User: I have an 88-residue minibinder designed against a Streptomyces DSBA oxidoreductase. How does it sit on the target?

Target: MTDSVILDVWCELQCPDCHRALDDVRALRARYGDRLDIRLRHFPLEKHKHAFAAAQAAEEAVEQGQGWPYAEALLARTAELGERGEPVLLDVARELGLDVEEFDTALIDGRHILIVDADQAEGKAIGVSGTPTYVIDGERLDGGKSQDGLRARIEEIADRLLAS

Starting design: MSIEEVIRFIRESKELARKLKKEYEKLGMYQHAKFFANLIKGLSEMEAYLEYALFNPYDKKKVEKYRERIKYLRKKLVELAKIAKAKQ

This is the structural model for those sequences.
Amino acid sequence: MTDSVILDVWCELQCPDCHRALDDVRALRARYGDRLDIRLRHFPLEKHKHAFAAAQAAEEAVEQGQGWPYAEALLARTAELGERGEPVLLDVARELGLDVEEFDTALIDGRHILIVDADQAEGKAIGVSGTPTYVIDGERLDGGKSQDGLRARIEEIADRLLAS
Amino acid sequence: MSIEEVIRFIRESKELARKLKKEYEKLGMYQHAKFFANLIKGLSEMEAYLEYALFNPYDKKKVEKYRERIKYLRKKLVELAKIAKAKQ
């Protein structure tokens, strides 16, 4: 009775396209609730100076129980992150009421680097080349160019899997 | 660990972090290199406080916090060094 469908969302947290994708993520969350396990998978792009640090920050937010709220708040501030850099990561943590002292320590000691690197390696291995990219039931859907039709396709797959 | 031992571990960790920074720069992984630059700065701040603490009254909780951080950090630096070597 606990078999949820997994939707992997390969994201880069300084990426404006990932910010625009949040409407679809929210709609899917509202439609399926816990039946669709929407997972943030890291794919930091080297061209975005703070993407790697942002991915580590999001993993610390996961550790503290607020992964998606953190990622969504940060994605709403991609321009600010680009201009001010890593202080924005702590600002968002503070605004969400996270343990900021532990958060700051986590960014310093590199505890999440291996998780972020593993996500990126897996993404490359399955053909992820831009963000956002969705993977559900083995089907890879590239949202970096356009979100048109992607939510509908995800819903089609999810409905089929959940009907079994 | 004594304060002197913590300072020695910090100095050793800074040397490893400098080496890792250069290795990641050679691999084109500039965000990793930036992490190590920030780490070196933070370790230098810890070192300066502990050098002061050798000869002056000090915050015992802060020293114990630094002691725990350096133990943890050394383990992480070894893990990261293994990953950097595997990418060569």

Reply: All structures and binding effects here are computed, not measured. On binder helix 2, Q31 hydrogen-bonds to the target backbone, H32 touches target F52 and hydrogen-bonds to D117, and F35 rests on target I108, D109, G110 and I113. Binder helix 3 runs along target D109, R111, I113 and L114. Each trial edits the best binder so far, called the parent sequence.

User: Binder Q31 hydrogen-bonds to the backbone of target L45, H48 and F52 and lies against K49 and F52. Does Q31→T bind more or less avidly than the parent sequence?

Reply: Less avidly, by prediction, and no reliable pose emerges. Threonine is probably too short to replace glutamine's hydrogen bonds.

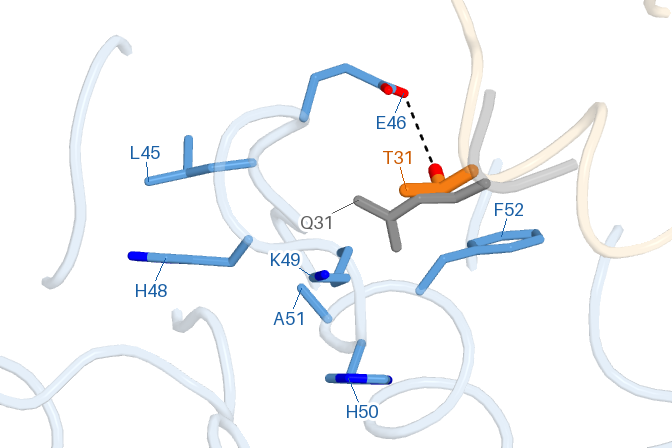
Q31→T near target L45, H48 and F52, with the old side chain gray, the new one orange and target residues blue. In every panel, a dashed line is a polar contact in that particular model; the text counts only contacts that most of the models share.

User: Binder I83 rests on target L114. Does I83→Y weaken binding?

Reply: No, predicted binding looks unaffected. Tyrosine touches L114 and also target D117, apparently without benefit, so I83 stays.

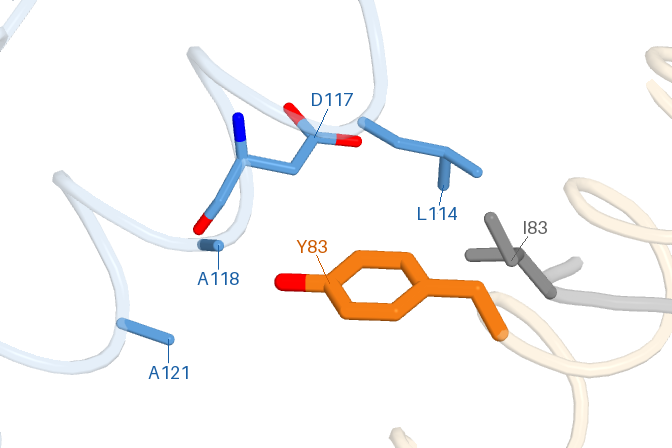
I83→Y near target L114 and D117.

User: Binder L39 grazes target I108. Does L39→A help or hurt?

Reply: Neither, as modelled. Alanine still grazes I108. Binder Q31 gains a hydrogen bond to the target A51 backbone, while binder F35 and I83 lose contact with target I108 and L114, respectively. Leucine's bulk seems dispensable, but ties are not carried forward.

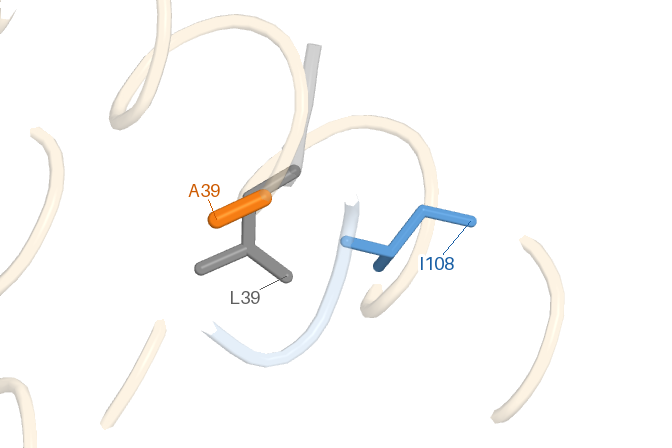
L39→A near target I108.

User: Binder K65 forms a salt bridge with target E101. What's the likely effect of K65→R?

Reply: Likely no real change in predicted binding. Arginine finds no lasting target partner, which suggests this bridge contributes little.

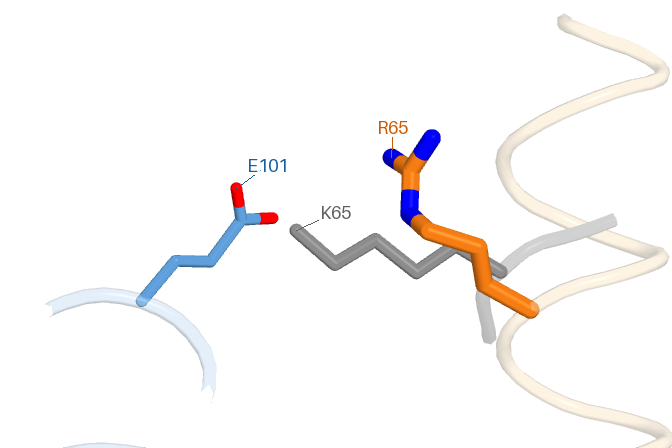
K65→R near target E101.

User: Binder Y30 brushes target E46. Is the Y30→S variant a more or less avid binder?

Reply: About equally avid, in the predictions. Serine hydrogen-bonds to E46, and binder Q31 to the target A51 backbone, but binder F35 comes off target D109. The gains and loss may offset each other.

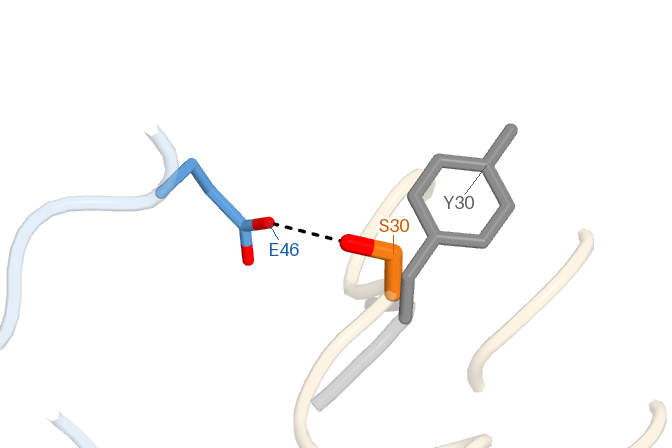
Y30→S near target E46.

User: Back at binder L39, with its light touch on target I108, does L39→I weaken binding?

Reply: Yes, it is predicted to, and the binder has no dependable placement. The contacts don't explain this. Since alanine is tolerated, isoleucine's branch near the backbone may fit this spot in the helix poorly.

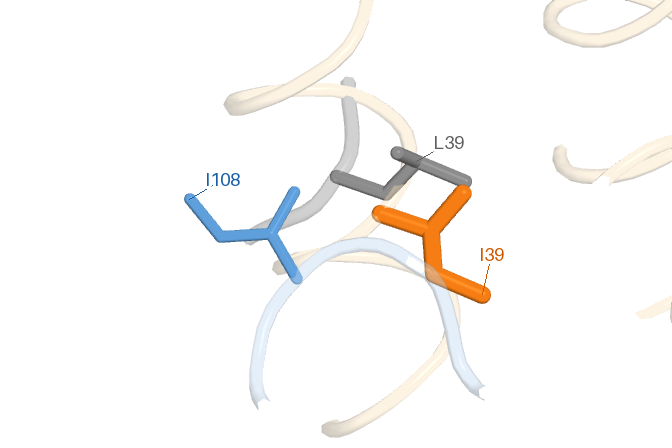
L39→I near target I108.

User: Does Y30→H help or hurt, given how little binder Y30 touches target E46?

Reply: Neither, by prediction. Histidine skims E46 just as lightly. With tyrosine, serine and histidine faring alike, this side chain seems to matter little.

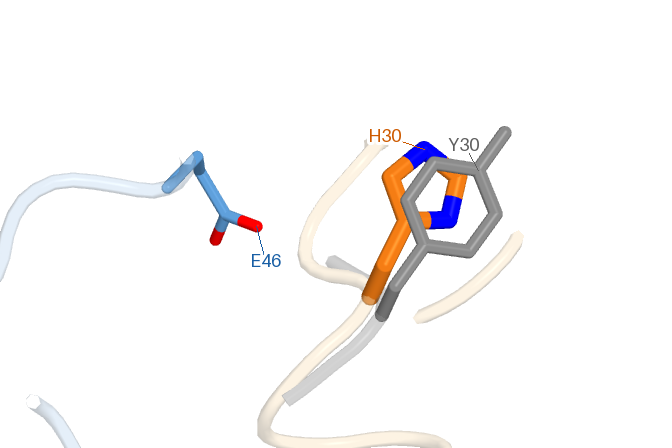
Y30→H near target E46.

User: What's the likely effect of Q31→R, at the glutamine that bonds to the backbone of target L45, H48 and F52?

Reply: A predicted loss in binding, with no trustworthy pose. Both a shorter and a longer polar residue fall short, so the site probably needs glutamine's reach and its amide, which both donates and accepts hydrogen bonds.

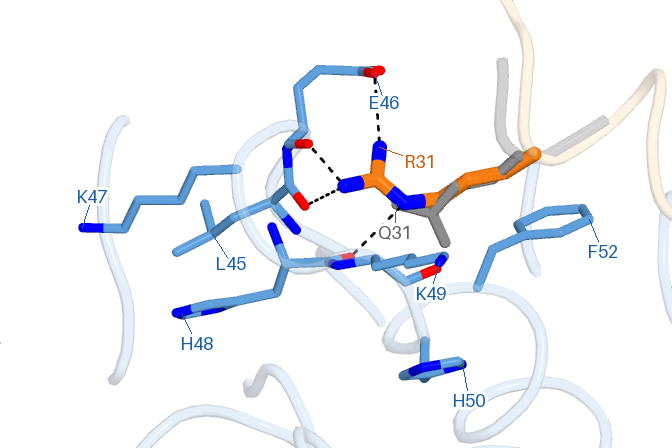
Q31→R near target L45, H48 and F52.

User: Binder K34 just reaches target H50 and E86. Does K34→D make binding more or less avid?

Reply: Computed binding is about equal. Aspartate holds no steady contact, while binder Q31 gains a hydrogen bond to the target E46 backbone. Tolerance of a charge reversal suggests position 34 is peripheral.

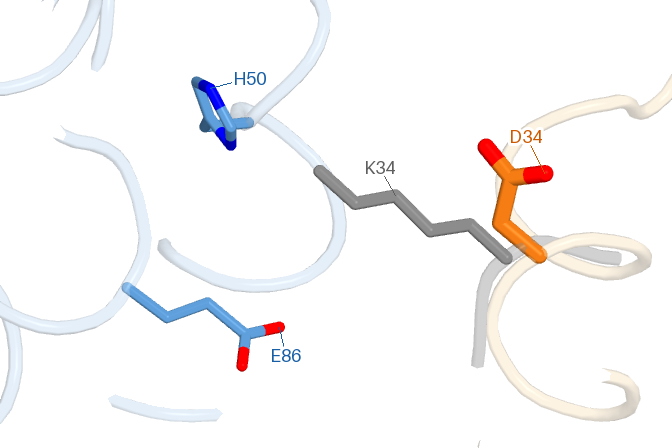
K34→D near target H50 and E86.

User: Binder R69 lightly touches target T105. Does R69→H weaken binding?

Reply: Yes, in the predictions, which leave the pose uncertain. That faint contact hardly explains it, though a long, positive side chain may suit nearby target D109. The parent sequence is still the starting design.

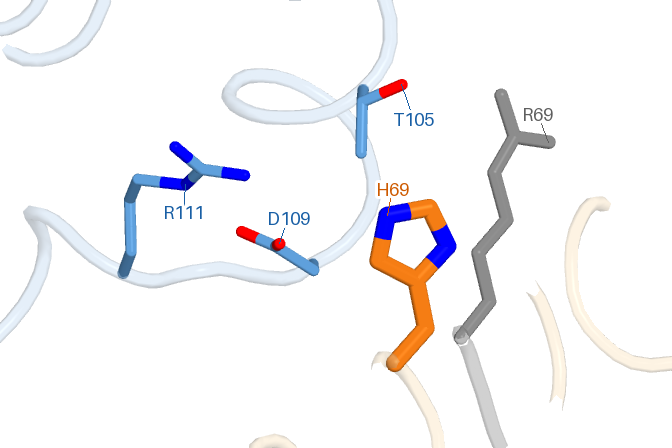
R69→H near target T105, D109 and R111.

User: Binder K76 lies against target R111. Does K76→L help or hurt?

Reply: It helps predicted binding greatly, and this becomes the parent sequence. Leucine settles on target G110 and L114. Binder R69 gains a salt bridge with target D109, and binder Y72 hydrogen-bonds to the backbone of target G110 and R111. Binder F35, Y72 and I83 lose their packing against target I108, D109 and L114, respectively. Leucine probably removes repulsion with R111 and suits the nonpolar patch, letting its neighbors seat better.

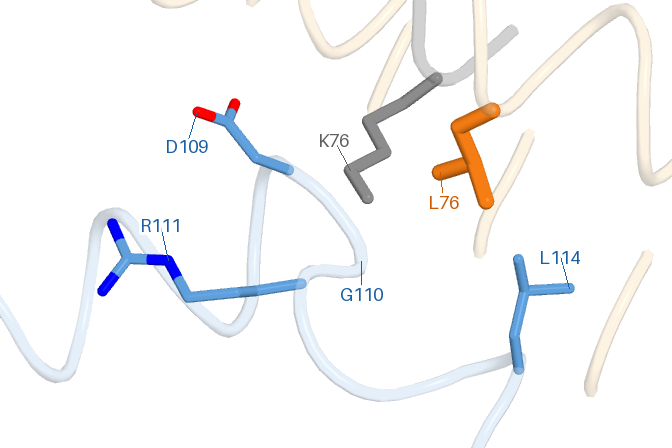
K76→L near target G110, R111 and L114.

User: Binder K34 still skims target H50 and E86. What should I expect from K34→N?

Reply: No real change in modelled binding. Asparagine, like aspartate, keeps no stable target contact, again suggesting a peripheral position. K34 stays.

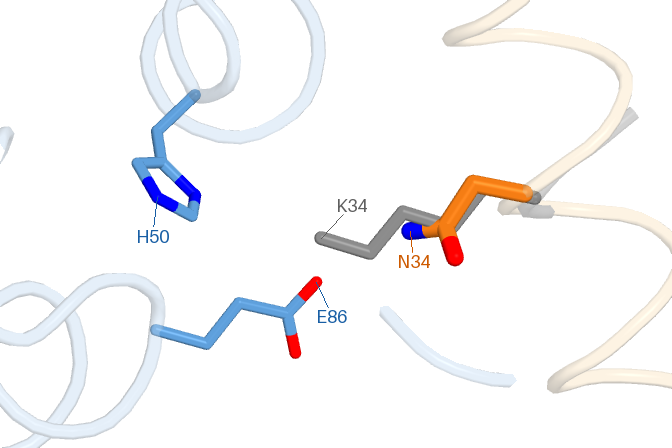
K34→N near target H50 and E86.

User: Binder F35 now sits on target D109, G110 and I113. Does F35→W bind more or less avidly than the parent sequence?

Reply: About as avidly, by prediction. Tryptophan keeps those contacts and hydrogen-bonds to the backbone of target L107 and I108, while binder R69 loses its packing against target T105. Fitting the larger ring may cost what the bonds gain, and F35 stays.

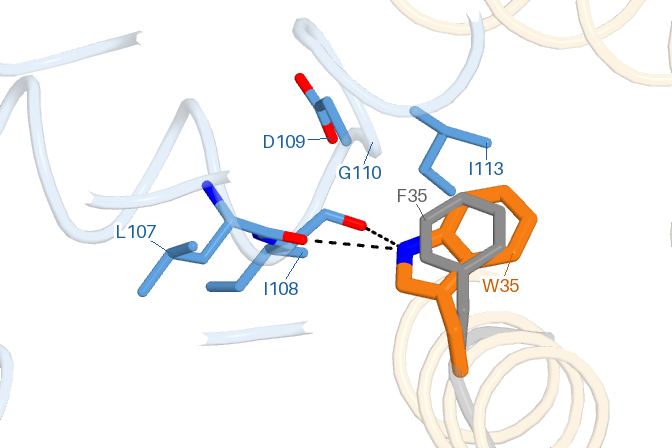
F35→W near target L107, I108, D109, G110 and I113.

User: Binder L73 leans on target D109. Does L73→I weaken binding?

Reply: No, it strengthens predicted binding and joins K76→L in the parent sequence. Isoleucine still meets D109, and binder Y72 gains packing against target G110. The different branching may help that neighboring tyrosine settle.

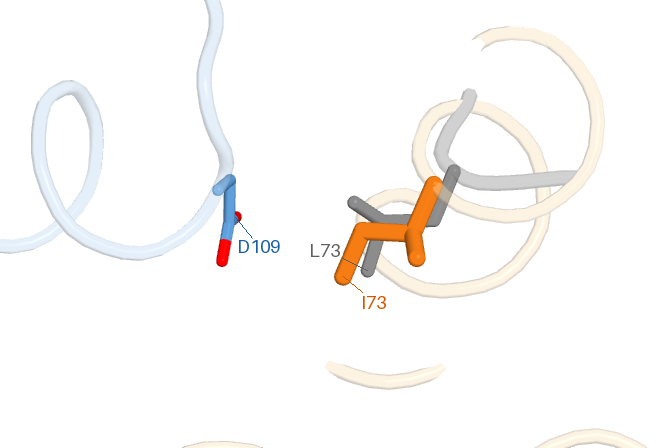
L73→I near target D109.

User: Binder L76 covers target G110 and L114. Does L76→F help or hurt?

Reply: It hurts badly, as modelled. Phenylalanine touches the same residues, and binder K65 gains a salt bridge with target E101. However, binder Y72 loses its hydrogen bonds to the target G110 and R111 backbone, along with its packing against G110. The ring is probably too bulky to let Y72 sit close.

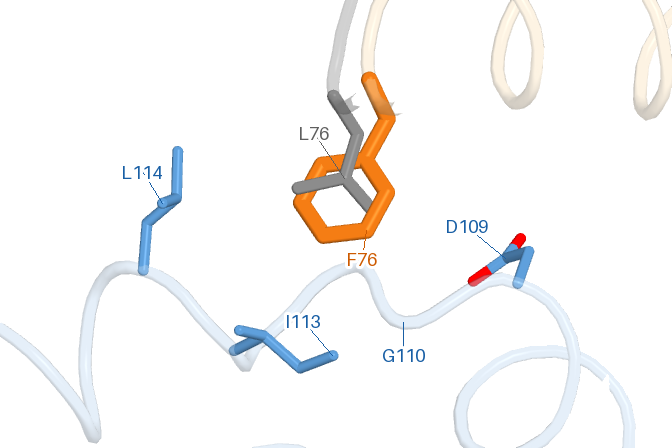
L76→F near target G110 and L114.

User: Binder I73 rests against target D109. What's the likely effect of I73→R?

Reply: A large predicted loss in binding. Arginine forms a salt bridge with D109, but binder R69 stops packing there. Binder K65 also loses a salt bridge with target E102, and binder Y72 its hydrogen bond to the target G110 backbone. The long side chain seems to disturb more than its charge pairing repays.

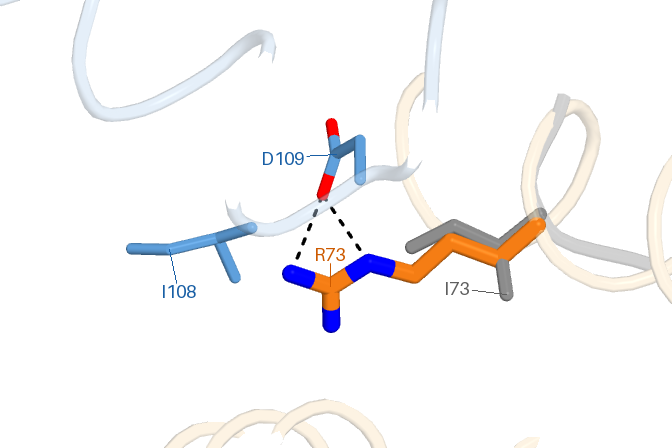
I73→R near target I108 and D109.

User: Binder E79 lies against target L114. Is E79→L more or less avid than the parent sequence?

Reply: About equally avid, as computed. Leucine only brushes L114, so extra hydrophobicity appears to offer little here. E79 stays.

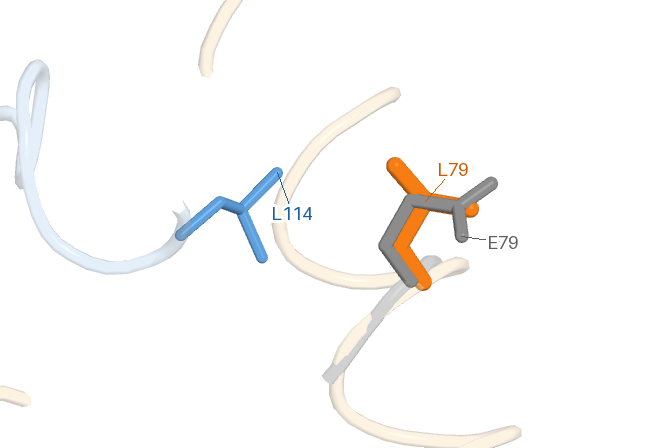
E79→L near target L114.

User: Binder L80 makes glancing contact with target I113, L114 and D117. Does L80→K weaken binding?

Reply: Yes, predicted binding falls sharply, although lysine forms a salt bridge with D117. Stripping water from a charge beside nonpolar I113 and L114 may cost more than the bridge returns, or leucine may support the binder's own fold.

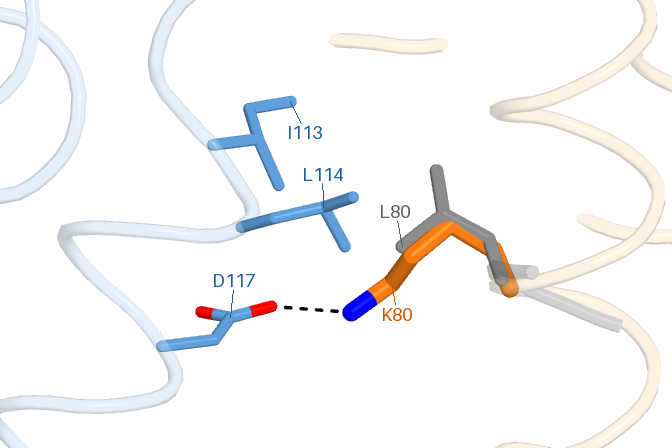
L80→K near target I113, L114 and D117.

User: Which design comes out best overall?

Reply: The K76→L/L73→I variant, which is predicted to bind far better than the starting design and has a confidently modelled interface.

Its sequence: MSIEEVIRFIRESKELARKLKKEYEKLGMYQHAKFFANLIKGLSEMEAYLEYALFNPYDKKKVEKYRERIKYIRKLLVELAKIAKAKQ

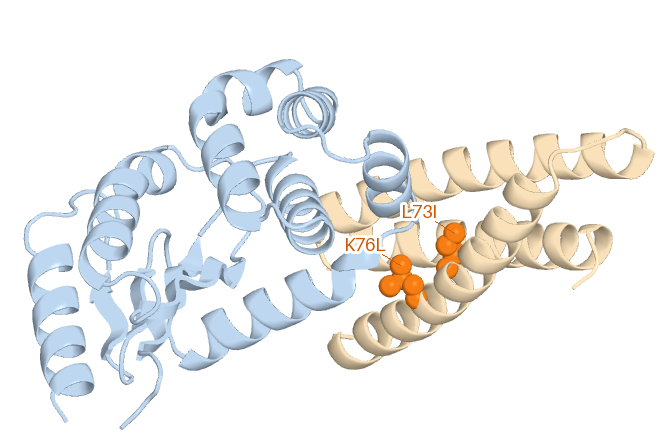
The whole complex, with the target pale blue, the binder pale orange and the K76→L/L73→I side chains as orange spheres.

User: What does this target want from a binder?

Reply: The predictions favor two contact regions. On binder helix 2, they favor glutamine at 31, bonding to the backbone of target L45, H48, A51 and F52. Beside it, binder H32 meets target F52 and D117, and an aromatic residue at 35, phenylalanine or tryptophan, covers target D109, G110 and I113.

On binder helix 3, they favor leucine at 76 against target G110 and L114, isoleucine at 73 against target D109, and arginine at 69 to pair with that aspartate. Binder Y72 bonds to the target G110 and R111 backbone, though its importance, like that of H32, is inferred from contacts because no trial edits it. Binder positions 30, 34, 65, 79 and 83 tolerate the replacements tried.

In the binder, the predictions disfavor threonine or arginine at 31, isoleucine at 39, histidine at 69, and lysine or phenylalanine at 76. They also argue against arginine at 73 and lysine at 80, where nonpolar side chains fare far better even though the charged ones form salt bridges.